# Mutating a nanobody against a nuclear transport factor 2 family protein

The target is a nuclear transport factor 2 family protein from Nocardiaceae.

Target sequence: MTTPRELADRYVERVNAGDLEGIVALFAVDAELLNPFGHFVGSDQVRGFYEKTILTVVPRVTAAGWVEQDNRIAFELEARVDGYQAVQYAMDHLTMSADREHIGRMALYYRQLSQ

Starting nanobody, numbered sequentially along the chain: EVQLVESGGGLVQPGGSLRLSCAASGRTISDYVMAWFRQAPGQEREFVAGINKDGSYTLYADSVRGRFTNSRDNSKNTLYLQMNSLRAEDTAVYYCAAEEAYYGGFGVLFMDDGYWGQGTLVTVSS

All structures and mutation effects here come from computation, not from experiment.

## 1. G107Y

Binder Gly107, in CDR3, only grazes target Gln88. Following G107Y, the binder is predicted to bind more tightly, and this mutant becomes the parent sequence.

The tyrosine lies against target Val57, Pro59, Ala79, Val81 and Gln88 and hydrogen-bonds to the backbone of Ala79 and Arg80. Binder Phe106 also gains contact with target Tyr110. The ring probably covers a largely nonpolar patch that glycine leaves bare, while its hydroxyl finds polar partners.

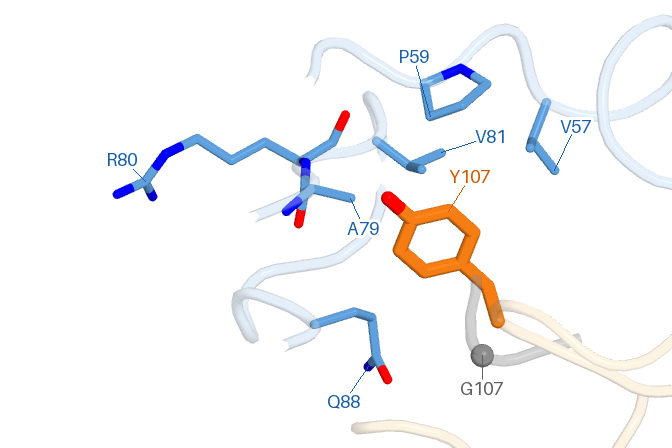
G107Y beside target Val57, Pro59, Ala79, Arg80, Val81 and Gln88, with the old side chain gray, the new one orange and target residues blue. In every panel, a dashed line is a polar contact in that particular model; the discussion ignores those that don't recur across predictions.

## 2. F106Y

Binder Phe106, in CDR3, rests on target Ala79 and Tyr110. The predicted effect of F106Y on binding is about neutral, so the parent sequence stays.

Tyr106 touches target Ile54 instead, and its backbone hydrogen-bonds to Gln88. The contacts gained and lost seem to balance.

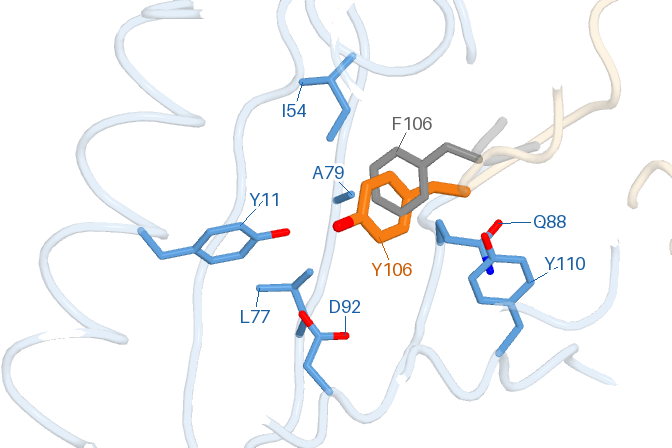
F106Y with target residues including Ile54, Ala79, Gln88 and Tyr110.

## 3. V33S

Binder Val33, in CDR1, sits against Phe37 in a target loop. With V33S, the complex is expected to form less readily, and the mutation is dropped.

The mutant has no reliable modelled placement. Small, polar serine is probably a poorer neighbor for a phenyl ring than branched, hydrophobic valine.

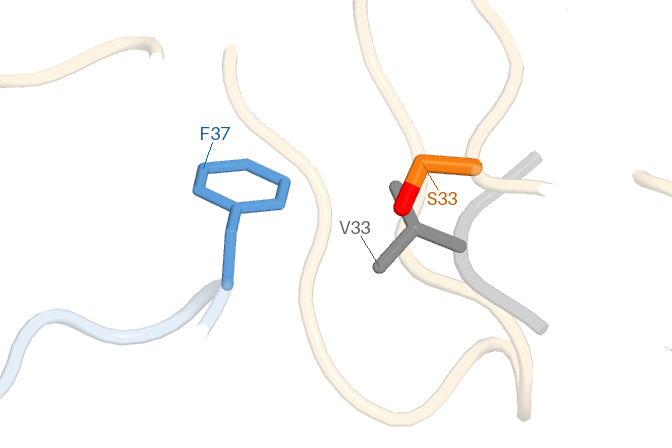
V33S next to target Phe37.

## 4. G104L

Binder Gly104, in CDR3, lightly brushes target Asn35, Phe49 and Lys52. If G104L is engineered into the binder, the target is predicted to find it a much looser partner. The parent sequence is retained.

No dependable complex emerges. Light contact need not mean spare room: glycine may let the loop pass close to the target or bend in a way leucine cannot.

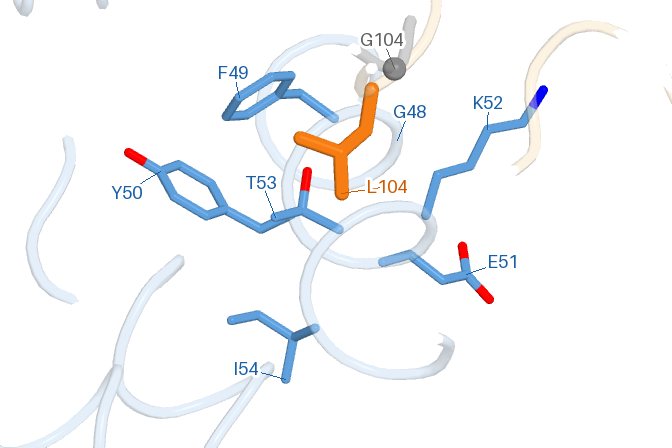
G104L laid onto the parent's pose, near target Gly48, Phe49, Lys52 and Thr53.

## 5. I51E and F110Y

Binder Ile51, in CDR2, has marginal contact with target Phe37, while binder Phe110, in CDR3, leans on target Thr56. Predicted binding with I51E and F110Y worsens, and neither is kept.

The binding geometry is uncertain. A charge at a normally inward-facing position could disturb the nanobody, or the added hydroxyl could fit poorly, but the effects cannot be separated.

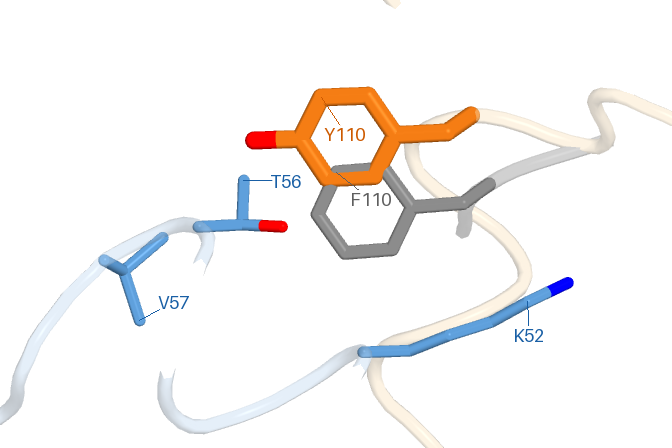
F110Y laid onto the parent's pose, with target Lys52, Thr56 and Val57.

## 6. G104L and Y107L

Binder Gly104 skims target Asn35, Phe49 and Lys52, and binder Tyr107 covers the target patch around Pro59 and Val81, hydrogen-bonding to nearby backbone. Following G104L and Y107L, the binder is predicted to bind far less tightly. Both are discarded.

The model cannot place this mutant convincingly. Leucine lacks tyrosine's hydroxyl, but G104L alone is already very damaging, so little can be concluded about position 107.

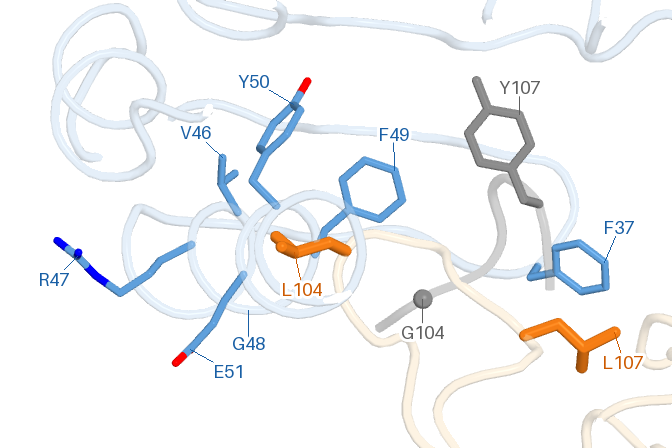
Y107L and G104L laid onto the parent's pose, with target residues including Phe37, Gly48 and Phe49.

## 7. D113G

Binder Asp113, in CDR3, forms a salt bridge with target Lys52. The computed effect of D113G on binding is detrimental, so aspartate stays.

No trustworthy arrangement is found. Glycine removes the negative charge that pairs with the lysine and may also loosen the loop.

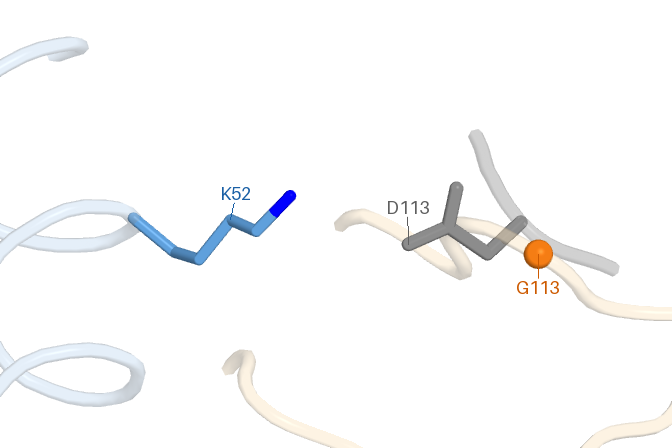
D113G beside target Lys52.

## 8. I51Q and G104I

Binder Ile51 just reaches target Phe37, and binder Gly104 lies lightly against target Asn35, Phe49 and Lys52. With I51Q and G104I, the complex is expected to form much less readily, leaving the parent sequence in place.

The mutant's position is unresolved. Isoleucine at 104 plausibly crowds the site as leucine may, although the polar glutamine at 51 could share the cost.

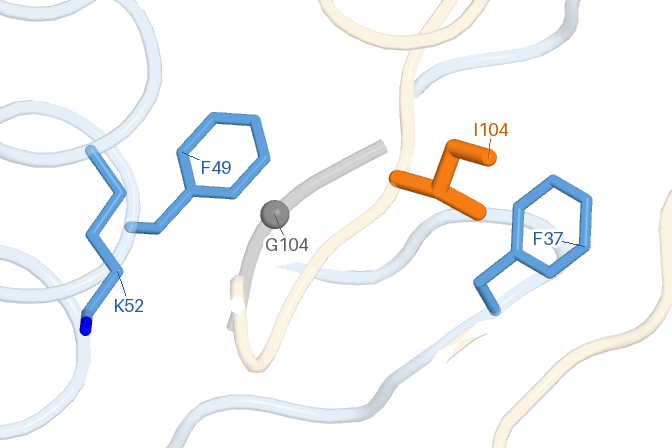
G104I with target Phe37, Phe49 and Lys52.

## 9. G105F and Y107G

Binder Gly105, in CDR3, hardly meets target Tyr110, whereas binder Tyr107 spreads across target Val57, Pro59, Ala79, Val81 and Gln88. Given G105F and Y107G, the target is predicted to find the binder a looser partner, and the pair is set aside.

Phe105 nestles against target Val15, Phe49, Thr53, Ile54 and Pro59, but Gly107 only grazes Gln88. Elsewhere, binder Arg65 engages target Gln112 and Leu113, binder Glu99 pairs with target Lys52, and binder Phe106 leaves target Tyr110. The new ring apparently cannot make up for the lost packing and hydrogen bonds of Tyr107.

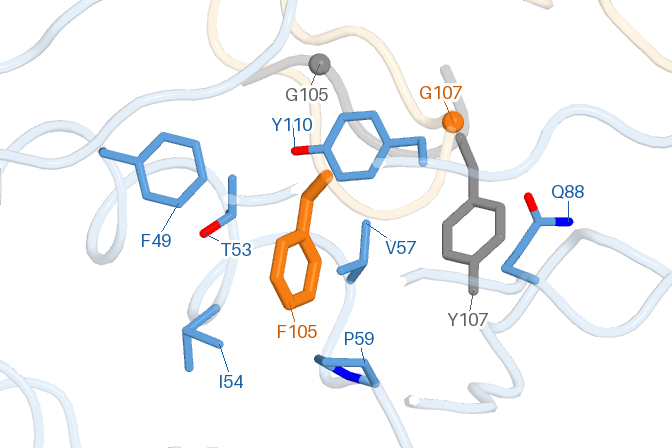
G105F and Y107G, with the parent laid onto the mutant's pose, near target Phe49, Thr53, Ile54, Pro59 and Gln88.

## 10. Y103N and Y107R

Binder Tyr103, in CDR3, lies against target Phe40, Gln45, Gly48 and Phe49, while binder Tyr107 occupies the target's Pro59 and Val81 patch. Predicted binding with Y103N and Y107R worsens sharply, and both tyrosines stay.

No credible complex is obtained. Each mutation puts a polar or charged group where a ring covers mostly nonpolar surface, so either could be responsible.

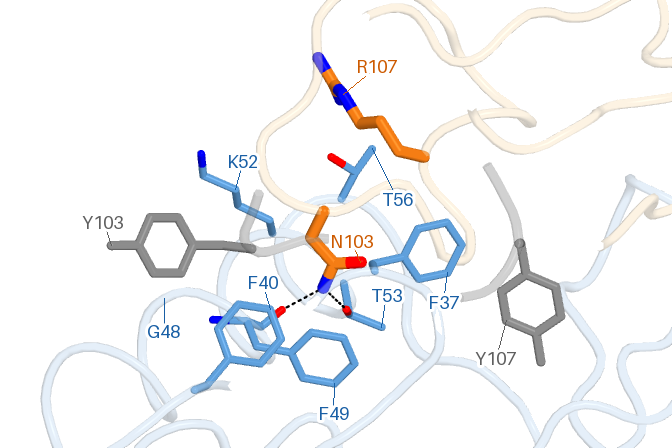
Y103N and Y107R with target residues including Phe40, Gly48, Phe49 and Lys52.

## 11. Y103D

Here binder Tyr103 changes alone, giving up the ring that meets target Phe40, Gln45, Gly48 and Phe49. Following Y103D, the binder is predicted to bind far less tightly. The parent sequence is unchanged.

The mutant has no reliable pose. Short, charged aspartate probably cannot replace a broad ring beside the target's phenylalanines, and burying it would cost favorable interactions with water.

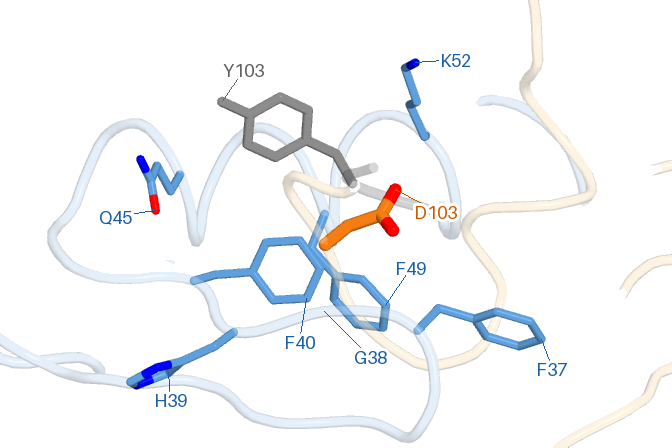
Y103D laid onto the parent's pose, near target Phe40, Gln45, Phe49 and Lys52.

## 12. T58W and A101N

Binder Thr58, in CDR2, hydrogen-bonds through its backbone to target Gln112, and binder Ala101, in CDR3, has no lasting target contact. The predicted effect of T58W and A101N on binding is favorable, making this mutant the parent sequence.

Trp58 keeps the backbone bond and lays its ring against target Gln112 and Gln115, while Asn101 still has no steady partner. Binder Gly66 gains a backbone hydrogen bond with target Gln115, and binder Phe106 and Tyr107 reach target Ile54 and Tyr84, respectively. Binder Asp62 loses target Ala86. The contacts point toward tryptophan, though this mutant cannot separate the two mutations.

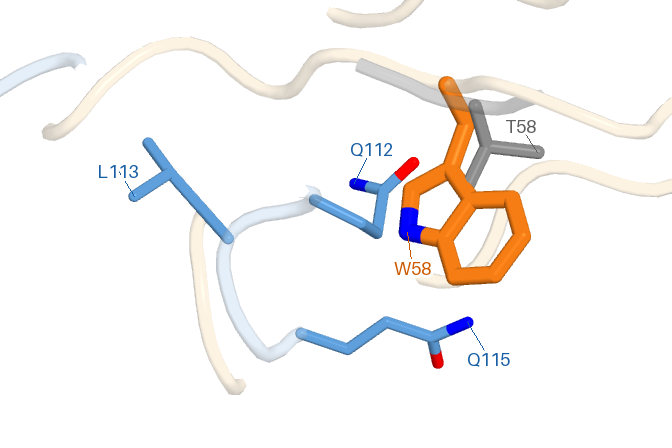
T58W beside target Gln112, Leu113 and Gln115.

## 13. L59Y and Y103M

Binder Leu59, in CDR2, presses on target Phe37, and binder Tyr103 on target Phe40. With L59Y and Y103M, the complex is expected to form much less readily, so neither is adopted.

The model settles on no clear geometry. Tyrosine may be too bulky at 59, or flexible methionine may be a poor substitute for a flat ring at 103 despite being hydrophobic.

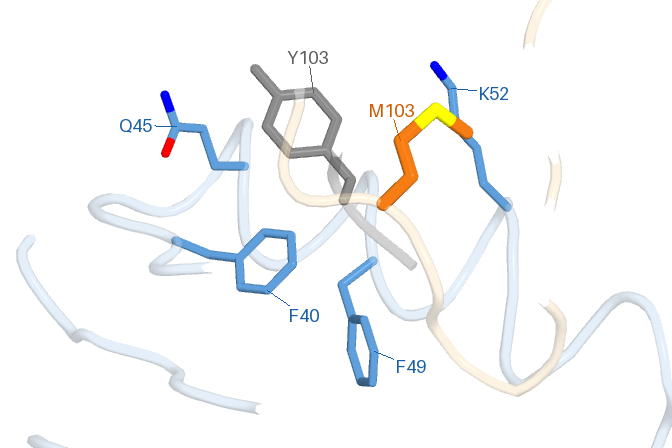
Y103M laid onto the parent's pose, with target Phe40, Gln45, Phe49 and Lys52.

## 14. W58T

Binder Trp58 rests on target Gln112 and Gln115, with a backbone hydrogen bond to Gln112. If W58T restores threonine while Asn101 remains, the target is predicted to find the binder a looser partner. Tryptophan stays.

The bond to Gln112 survives, but the ring's packing disappears. Binder Tyr60 and Gly66 lose target Gln115 and binder Phe106 loses target Ile54, although binder Glu99 gains a salt bridge with target Lys52. This reversal isolates a benefit from Trp58, which probably helps hold the target's C-terminal tail against the nanobody.

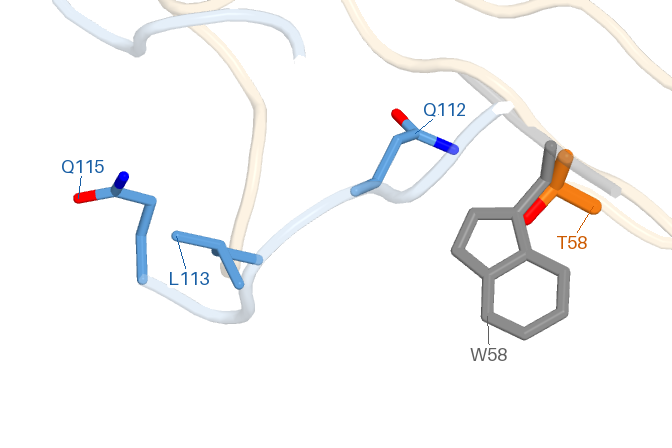
W58T beside target Gln112, Leu113 and Gln115.

## 15. N52D and L59M

Binder Asn52, in CDR2, hydrogen-bonds to the backbone of target Pro36 and, like binder Leu59, touches target Phe37. Predicted binding with N52D and L59M worsens greatly, and the parent sequence stands.

The complex is too uncertain to inspect. Proline's backbone can only accept a hydrogen bond, and charged aspartate cannot donate one as asparagine does. That may explain the loss, but methionine could also contribute.

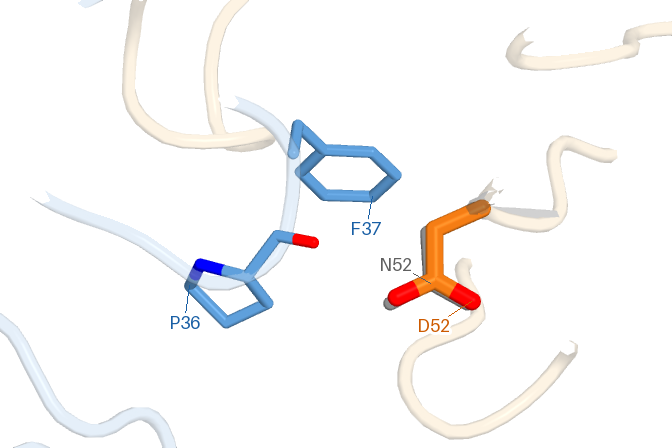
N52D laid onto the parent's pose, next to target Pro36 and Phe37.

## 16. Y103R and G104P

Binder Tyr103 contacts target Phe40, and the backbone of binder Gly104 now hydrogen-bonds to target Asn35. Following Y103R and G104P, the binder is predicted to bind far less tightly. Neither is carried forward.

No convincing placement results. Arginine brings positive charge near target Lys52, while proline restricts the loop and has no backbone NH to donate. Either change could be costly.

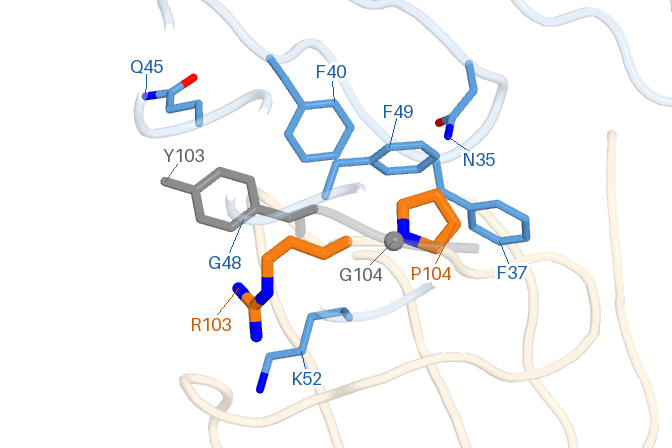
G104P and Y103R with target residues including Asn35, Phe40, Phe49 and Lys52.

## 17. Y102F and F106Y

Binder Tyr102, in CDR3, lies on target Phe37, while binder Phe106 now touches target Ile54, Pro59, Ala79, Gln88 and Tyr110. The predicted effect of Y102F and F106Y on binding is favorable, and this mutant becomes the parent sequence.

Phe102 makes a backbone-to-backbone hydrogen bond with target Phe37, and Tyr106 trades target Ile54 for Thr53. Binder Asn101 now meets target Gly38 and Phe40 and hydrogen-bonds to the backbone of His39. Binder Asn52, Asp62 and Gly66 lose their hydrogen bonds to target Pro36, Gln85 and Gln115, respectively.

A slight reseating of CDR3 may explain the gain. F106Y alone is about neutral in an earlier parent, but that different background prevents crediting Y102F alone.

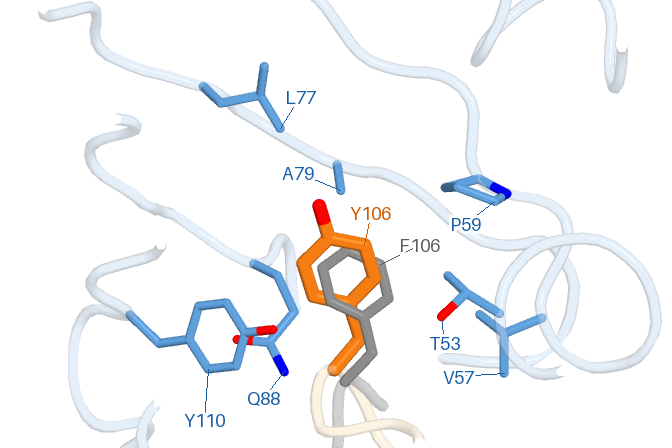
F106Y with target Thr53, Val57, Pro59, Leu77, Ala79, Gln88 and Tyr110.

## What the predictions favor

The best design carries T58W, A101N, Y102F, F106Y and G107Y. It is predicted to bind far better than the starting nanobody, with moderate confidence in its modelled interface.

Final sequence: EVQLVESGGGLVQPGGSLRLSCAASGRTISDYVMAWFRQAPGQEREFVAGINKDGSYWLYADSVRGRFTNSRDNSKNTLYLQMNSLRAEDTAVYYCAAEENFYGGYYVLFMDDGYWGQGTLVTVSS

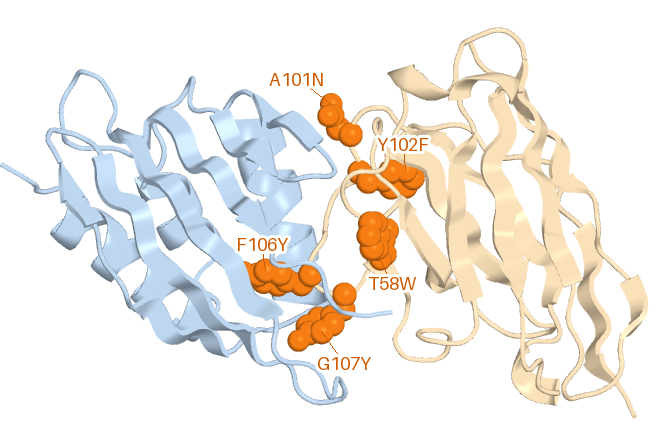
The final complex, with the target pale blue, the binder pale orange and side chains that differ from the start as orange spheres.

The predictions favor aromatic side chains in CDR3. Binder position 107 suits tyrosine, which in the final model covers target Val81 and Tyr84 and hydrogen-bonds to the backbone of Ala86. Binder Tyr103 fits against target Phe40 and Phe49, and every mutant replacing it fares much worse, though only aspartate is tested alone. Position 106 accepts phenylalanine or tyrosine near target Pro59, Ala79 and Tyr110.

Outside CDR3, the models favor a large ring at binder position 58 beside the target's tail, and hydrophobic Val33 against target Phe37. Binder Asn52 and Leu59 also flank Phe37 and are worth retaining, although they are changed only together. Asn101 and Phe102 provide hydrogen bonds to target backbone, but their individual value is unresolved.

The predictions argue against replacing binder Gly104 with bulky or rigid residues, and against putting small polar or charged side chains where the binder covers the target's phenylalanines. They also favor keeping binder Asp113, even though its salt bridge to target Lys52 is not among the final model's contacts.